# Fitting a minibinder to a site of aromatic rings, charges and loops

A surface that mixes aromatic rings, charged side chains and loop backbone makes competing demands. A binder must cover the rings with nonpolar atoms while supplying partners for any polar groups it shields from water. The target here, designated "Flagellin, PadR, transcription factor, DNA.8A" and possibly one domain of a larger protein, poses this problem to an 80-residue minibinder.

Target sequence: MRKDIPLHQYPKDVQIATHMIGLNYKRPYIRHGRRYYKPYRNYFCSALSGPDYETLRKMEKKGYVVSGKPGEKGIYFWMTREGLDWLGEKIRIRIHDPRD

Starting binder: GKRIIWFSAKDFENKSEKEKNRILDSAIKIISKKDPEFTQLEKEALKENPETLAMVLANIVKKSYEKDGEIYVKISIDED

Predicted structure:
Amino acid sequence: MRKDIPLHQYPKDVQIATHMIGLNYKRPYIRHGRRYYKPYRNYFCSALSGPDYETLRKMEKKGYVVSGKPGEKGIYFWMTREGLDWLGEKIRIRIHDPRD
Amino acid sequence: GKRIIWFSAKDFENKSEKEKNRILDSAIKIISKKDPEFTQLEKEALKENPETLAMVLANIVKKSYEKDGEIYVKISIDED
């Protein structure tokens, strides 16, 4: 995430993506002048309707997220490598693979 | 005490309701310890979908593998 840019000023899809990987809670680190982040989470549970759901479905069509099986309480999404690269470009952070 | 298992969605579906609840409770504790933003909605939705639970656990714990399209995750469960 760019330093000094509040999260609420990013587009909705970027805001959801940062939440999915925990950037709302933990900050990126700096090495040799570059910003890096290793996600400690990669999931988001959405209701089966509403603005979050519609946003996540659009992201899924672009290949940025994948959805799980819908349940009664909601549906899980998680970022793909392509989605992490897209997010990293938008917020100027190199995002590591969560499972590395 | 505690017991180590390799969790998978396939094996989970064949377990007794008592064992399923024990596994779910332990898995939720593991995720909650690692994720301060884990919500009640996320907990409830995850209990409905063991395939998704396996994926979420695999993104959090380091000891997992995939065999024949099935994810296995090493977790510690509580036995009273």
């Amino acid at each position: 995430m760019r330093k000094d840019i509040p999260l609420h000023q990013y587009p909705k899809d970027v805001q959801i993506a940062t939440h999915m990987i925990g950037l709302n809670y933990k900050r990126p680190y700096i090495r040799h002048g570059r910003r890096y982040y290793k996600p400690y989470r990669n999931y988001f549970c959405s209701a089966l309707s509403g603005p979050d759901y519609e946003t996540l479905r659009k992201m899924e069509k672009k290949g940025y997220v994948v959805s799980g099986k819908p349940g009664e309480k909601g549906i899980y999404f998680w970022m793909t490598r392509e989605g992490l690269d897209w997010l990293g470009e938008k917020i100027r952070i190199r995002i590591h693979d969560p499972r590395d | 005490g505690k017991r180590i298992i390799w969790f998978s969605a396939k094996d989970f579906e064949n377990k007794s309701e008592k064992e399923k609840n024990r596994i779910l409770d332990s898995a939720i504790k593991i995720i909650s310890k690692k994720d301060p933003e884990f919500t009640q909605l996320e907990k409830e939705a995850l209990k409905e979908n063991p395939e998704t639970l396996a994926m979420v656990l695999a993104n959090i714990v380091k000891k997992s593998y995939e065999k024949d399209g099935e994810i296995y995750v090493k977790i510690s469960i509580d036995e009273d």

All structures and binding outcomes here are computed predictions, with no affinity measurements behind them.

At the start, the binder loop spanning Asp35 to Glu37 meets target Tyr25, Tyr40, Arg41 and Tyr43. Binder helix 3 lies against target Cys45, Tyr76 and the loop from Gly71 to Lys73, while helix 4 meets target Tyr43, Tyr76 and Trp78. Every replacement is made in the binder, and each mutant is compared with the parent sequence, the best design so far.

## 1. E37Q

E37Q is predicted to bind more tightly. In the binder loop, Glu37 rests against target Tyr25. Gln37 keeps that contact and adds hydrogen bonds to target Asn24 and Tyr40. An amide has much the same shape as a carboxylate but can also donate hydrogen bonds and costs less to remove from water, which probably helps here. The replacement is carried forward.

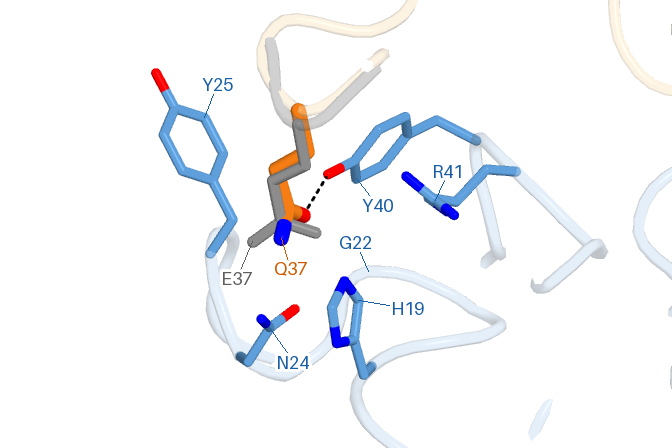
E37Q, with the old side chain in gray, the new one in orange, and target residues including Asn24, Tyr25 and Tyr40 in blue. Dashes in these pictures mark polar contacts in a single prediction; the text follows the consensus of the predictions, so the two can differ.

## 2. D35E

D35E is strongly disfavored by the calculation and is dropped. Loop residue Asp35 lies against target Tyr40, forms a salt bridge with Arg41 and hydrogen-bonds to Tyr43. The mutant cannot be placed reliably on the target, so its contacts are unknown. Since the charge is unchanged, the extra methylene may push the carboxylate out of register with its partners.

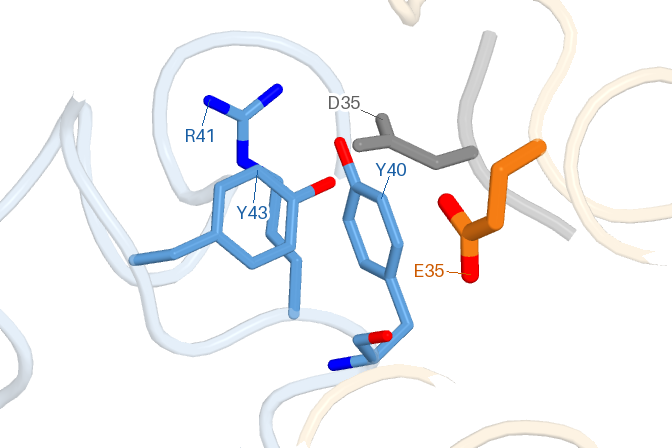
D35E beside target Tyr40, Arg41 and Tyr43.

## 3. A58L

With A58L, predicted binding is essentially unchanged. Alanine and leucine at this helix 4 position both merely graze target Arg99, so the added nonpolar bulk seems to have little to cover. The parent sequence keeps Ala58.

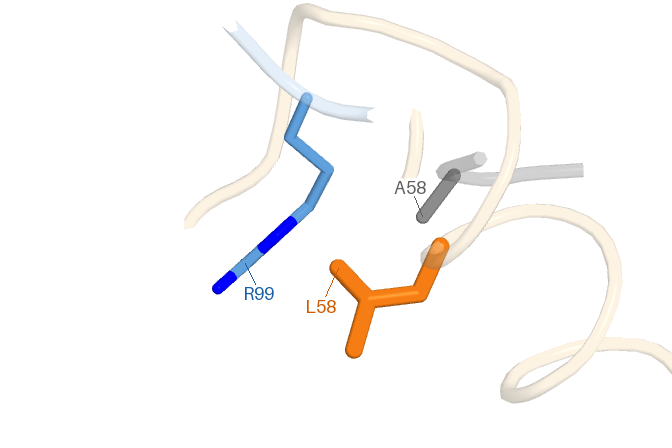
A58L near target Arg99.

## 4. Q37D

Q37D is predicted to bind more weakly. Asp37 loses the glutamine's hydrogen bonds to target Asn24 and Tyr40 and only skims Tyr25, Tyr40 and Arg41. Both acids thus fare worse than glutamine, suggesting that this position suits a neutral amide with enough reach. Gln37 stays.

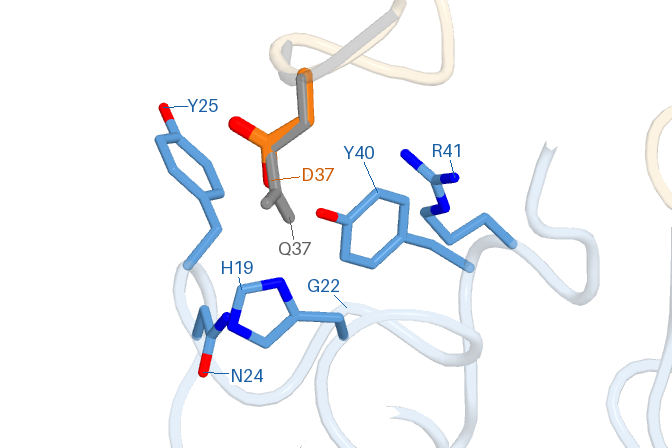
Q37D among target residues including Asn24, Tyr25, Tyr40 and Arg41.

## 5. E48F

E48F is neither favored nor disfavored by the calculation. Glu48, on helix 3, lies along target Gly71 to Lys73 and hydrogen-bonds to the backbone of Glu72 and Lys73, but sits near the negative charge of Glu72. Phe48 hardly reaches Glu72. Relief of repulsion may offset the lost bonds, as may new contacts of binder Gln37 with target Arg41 and binder Asn59 with target Tyr43. Glu48 is retained.

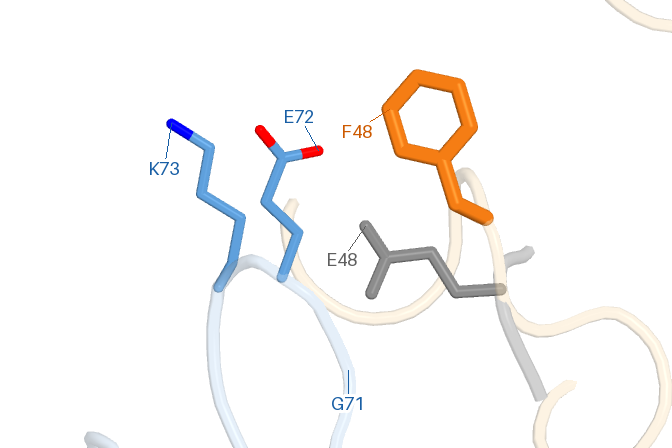
E48F alongside target Gly71, Glu72 and Lys73.

## 6. I60Y

Predicted binding is stronger with I60Y. From helix 4, Ile60 only brushes target Tyr40 and Tyr43. Tyr60 settles against Tyr43 and hydrogen-bonds both to it and to the backbone of Tyr40. A long ring tipped with a hydroxyl appears well matched to this partly polar, aromatic patch, although binder Asp35 loses its packing against target Arg41. Tyr60 joins the parent sequence.

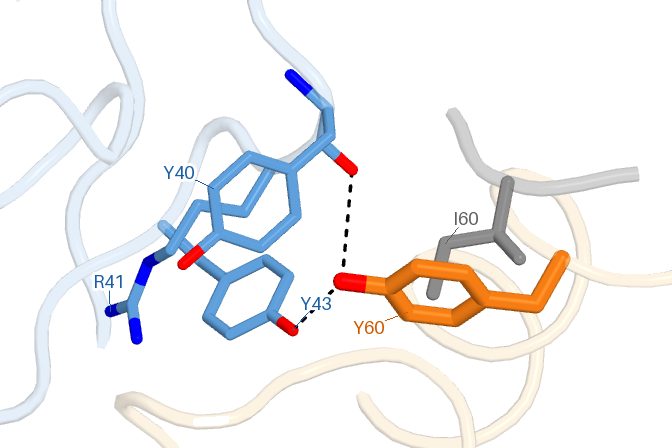
I60Y with target Tyr40, Arg41 and Tyr43.

## 7. A58K

The calculation disfavors A58K. Ala58 now has no persistent contact with the target, and Lys58 makes only glancing contact with target Arg99. Repulsion between positive charges would fit the tolerance of neutral leucine, but so faint a contact leaves the cause uncertain. Ala58 remains.

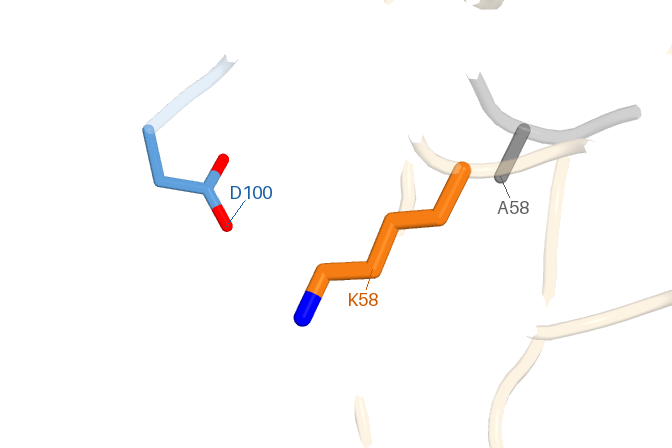
A58K near target Asp100.

## 8. A45V

A45V is predicted to bind much more weakly and is discarded. Ala45, on helix 3, touches target Tyr76, and valine reaches Cys45 and Gly74 as well. Binder Glu44 gains a salt bridge to target Lys73, but binder Glu48 loses its hydrogen bond to that residue's backbone. Binder Asp35 and Glu42 also lose their packing against target Tyr40 and Tyr43, respectively. The branched side chain may act as a wedge, adding local contact while displacing the surrounding interface.

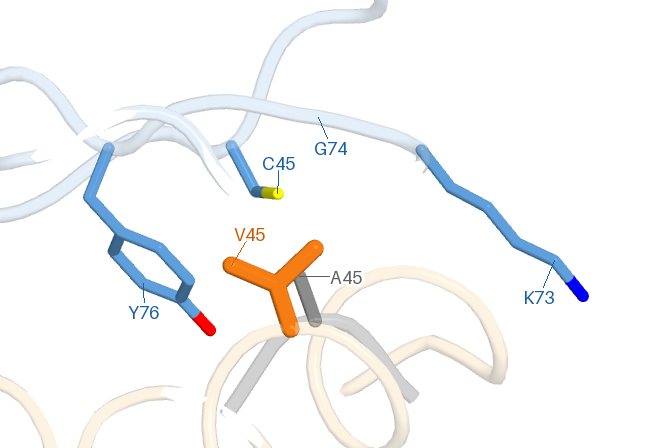
A45V with target Cys45, Lys73, Gly74 and Tyr76.

## 9. I77V

I77V leaves predicted binding about the same. Neither side chain at this strand 3 position makes lasting contact with the target, so trimming a carbon presumably leaves the interface undisturbed. Ile77 is kept.

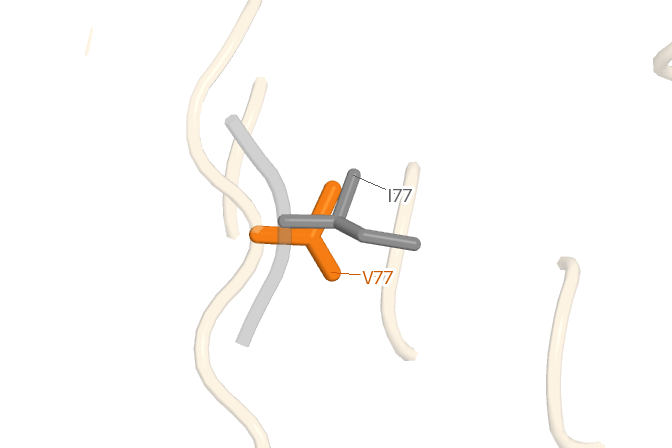
I77V, with no target residue close enough to draw.

## 10. N49L

N49L is strongly favored by the calculation. Asn49, in the loop after helix 3, hydrogen-bonds to the backbone of target Lys69, whereas Leu49 leans on target Tyr76. Covering that ring is plausibly worth more than a hydrogen bond for which water competes. Elsewhere, binder Gln37 gains a backbone hydrogen bond to target His19, while binder Ala45 and Glu48 lose packing against target Tyr76 and Lys73, respectively. This mutant becomes the parent sequence.

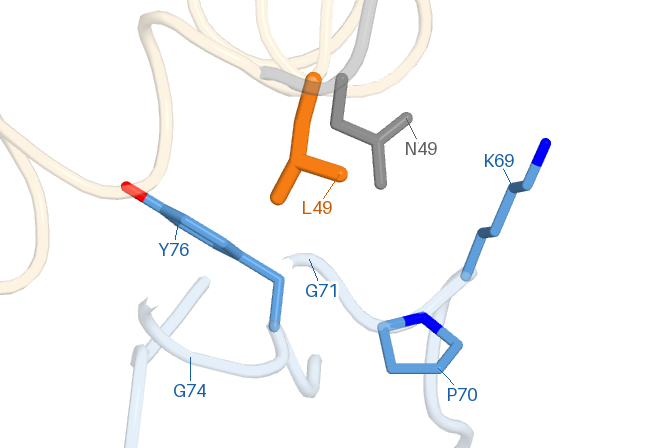
N49L near target residues including Lys69, Gly74 and Tyr76.

## 11. Y60H

Predicted binding is weaker with Y60H. In the parent sequence, Tyr60 lies against both target Tyr40 and Tyr43. His60 keeps the Tyr40 contact and the hydrogen bond to Tyr43 but no longer packs against the latter. Binder Val56 and Asn59 gain contacts, while Gln37 loses its ties to target His19 and Gly22. Like isoleucine, histidine may be too small to cover Tyr43 well. Tyr60 stays.

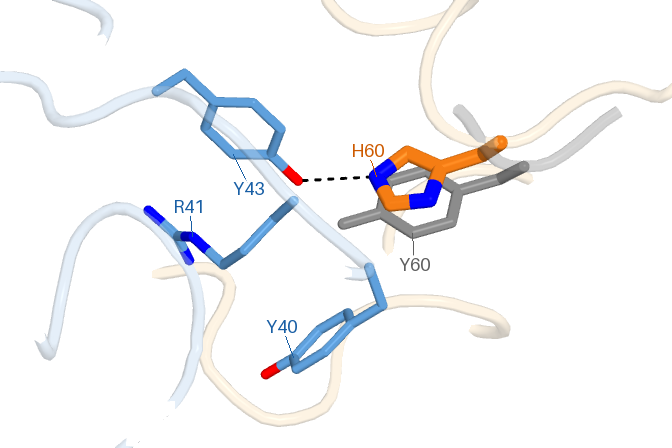
Y60H beside target Tyr40, Arg41 and Tyr43.

## 12. L41Q

L41Q is disfavored by the calculation. Leu41, on helix 3, covers target Cys45, Ser46 and Lys73. Gln41 hydrogen-bonds to the Lys73 backbone but packs only against Cys45. The new bond apparently fails to repay the lost nonpolar contact, and the parent sequence keeps leucine.

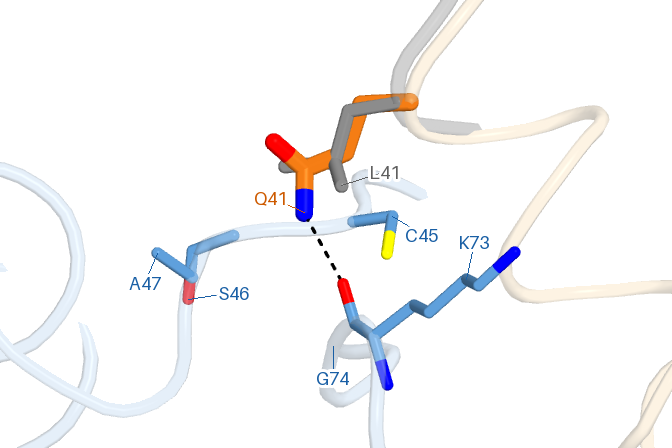
L41Q with target residues including Cys45, Ser46 and Lys73.

## 13. K43F

K43F is predicted to bind far more weakly and is not adopted. Lysine and phenylalanine at this helix 3 position both scarcely reach target Tyr76, so local contacts do not explain the result. The effect may be indirect: binder Asp35 loses its hydrogen bond to target Tyr40, binder Gln37 trades bonds to target His19 for bonds to Asn24 and Tyr40, and binder Phe38 comes against target Tyr43.

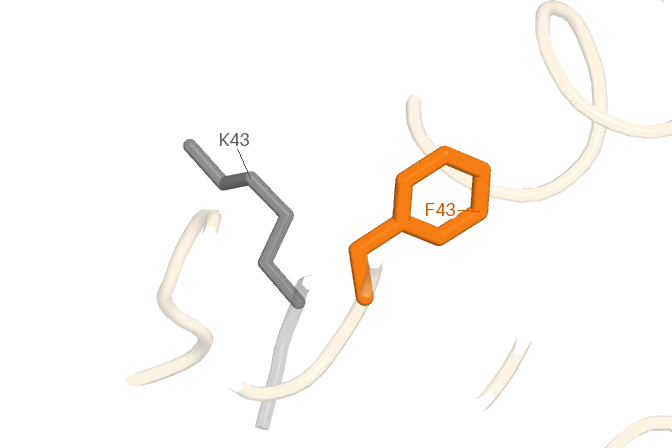
K43F, with no target residue near enough to show.

## 14. L49Q

With L49Q, predicted binding is much weaker. Gln49 gives up the leucine's contact with target Tyr76 and hydrogen-bonds to the backbone of target Gly74. Binder Glu48 regains packing against target Lys73, but binder Gln37 loses its backbone bond to target His19. Both amides tried here bond to backbone and fall well short of leucine, supporting the inference that nonpolar cover for Tyr76 matters. Leu49 is retained.

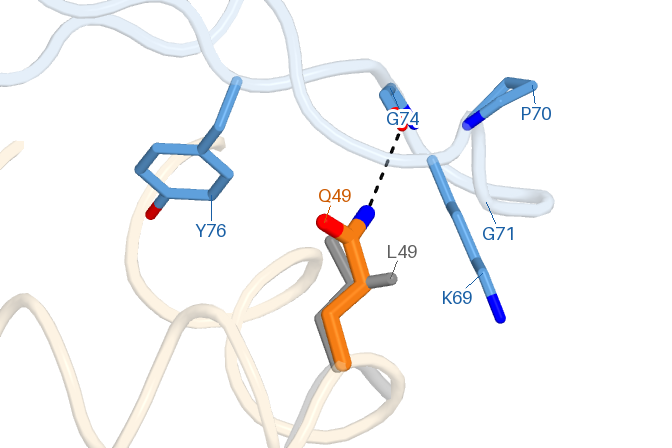
L49Q near target residues including Gly74 and Tyr76.

## 15. E42W

The calculation strongly disfavors E42W. Glu42, on helix 3, forms a salt bridge with target Arg41, nestles among Tyr43, Cys45 and Tyr76, and hydrogen-bonds through its own backbone to Tyr76. No trustworthy arrangement of the mutant complex emerges. Tryptophan removes the charge and adds considerable bulk, and either could be responsible. Glu42 stays.

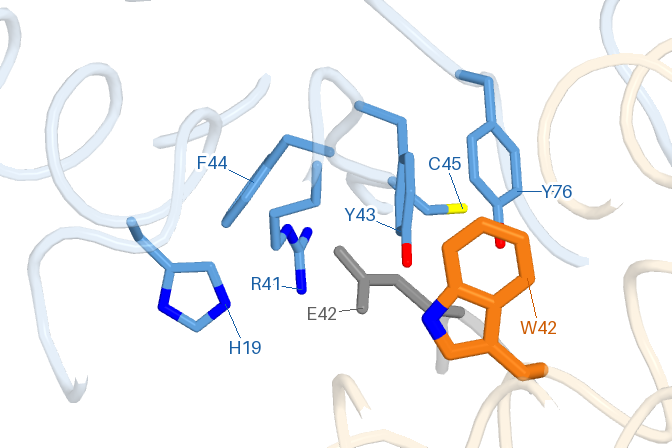
E42W laid onto the parent sequence's pose, with target residues including Arg41, Tyr43, Cys45 and Tyr76.

## 16. E42I

E42I is predicted to bind far more weakly and is dropped. Again the binding geometry is too uncertain to assign new contacts. Isoleucine is much smaller than tryptophan, so the shared loss of the salt bridge to target Arg41 is the simplest explanation, though both shapes may also fit poorly.

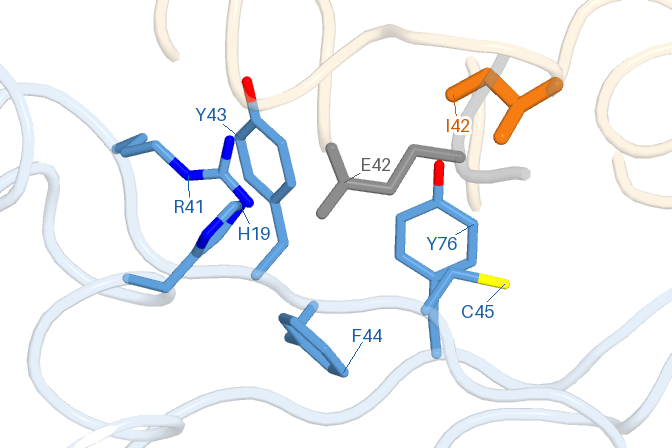
E42I laid onto the parent sequence's pose, near target residues including Arg41, Tyr43 and Tyr76.

## The resulting design

The best design carries E37Q, N49L and I60Y. It is predicted to bind far more tightly than the starting binder, and its interface is modelled with confidence.

Final binder: GKRIIWFSAKDFENKSEKEKNRILDSAIKIISKKDPQFTQLEKEALKELPETLAMVLANYVKKSYEKDGEIYVKISIDED

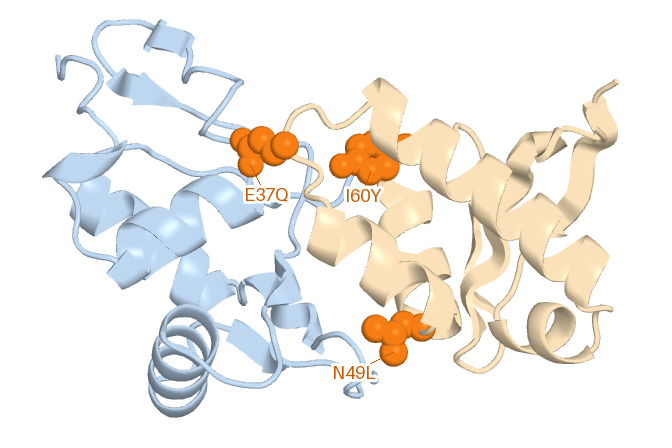
The whole final complex, with the target in pale blue, the binder in pale orange and the side chains that differ from the start as orange spheres.

## What this target wants from a binder

The predictions favor acidic partners for target Arg41: a short aspartate at binder position 35 and a glutamate at 42. Around these, they favor a neutral glutamine at 37 for the target stretch from His19 to Tyr25, leucine at 41 against target Cys45 and Ser46, leucine at 49 against target Tyr76, and tyrosine at 60 to cover and hydrogen-bond to target Tyr43. Position 45 appears best kept small.

They disfavor lengthening binder Asp35, making position 42 nonpolar, and placing an acid at 37, an amide at 41 or 49, or histidine at 60. Phenylalanine at 43 and lysine at 58 are also disfavored despite minimal target contact, so the rim of the interface cannot be assumed to accept any side chain.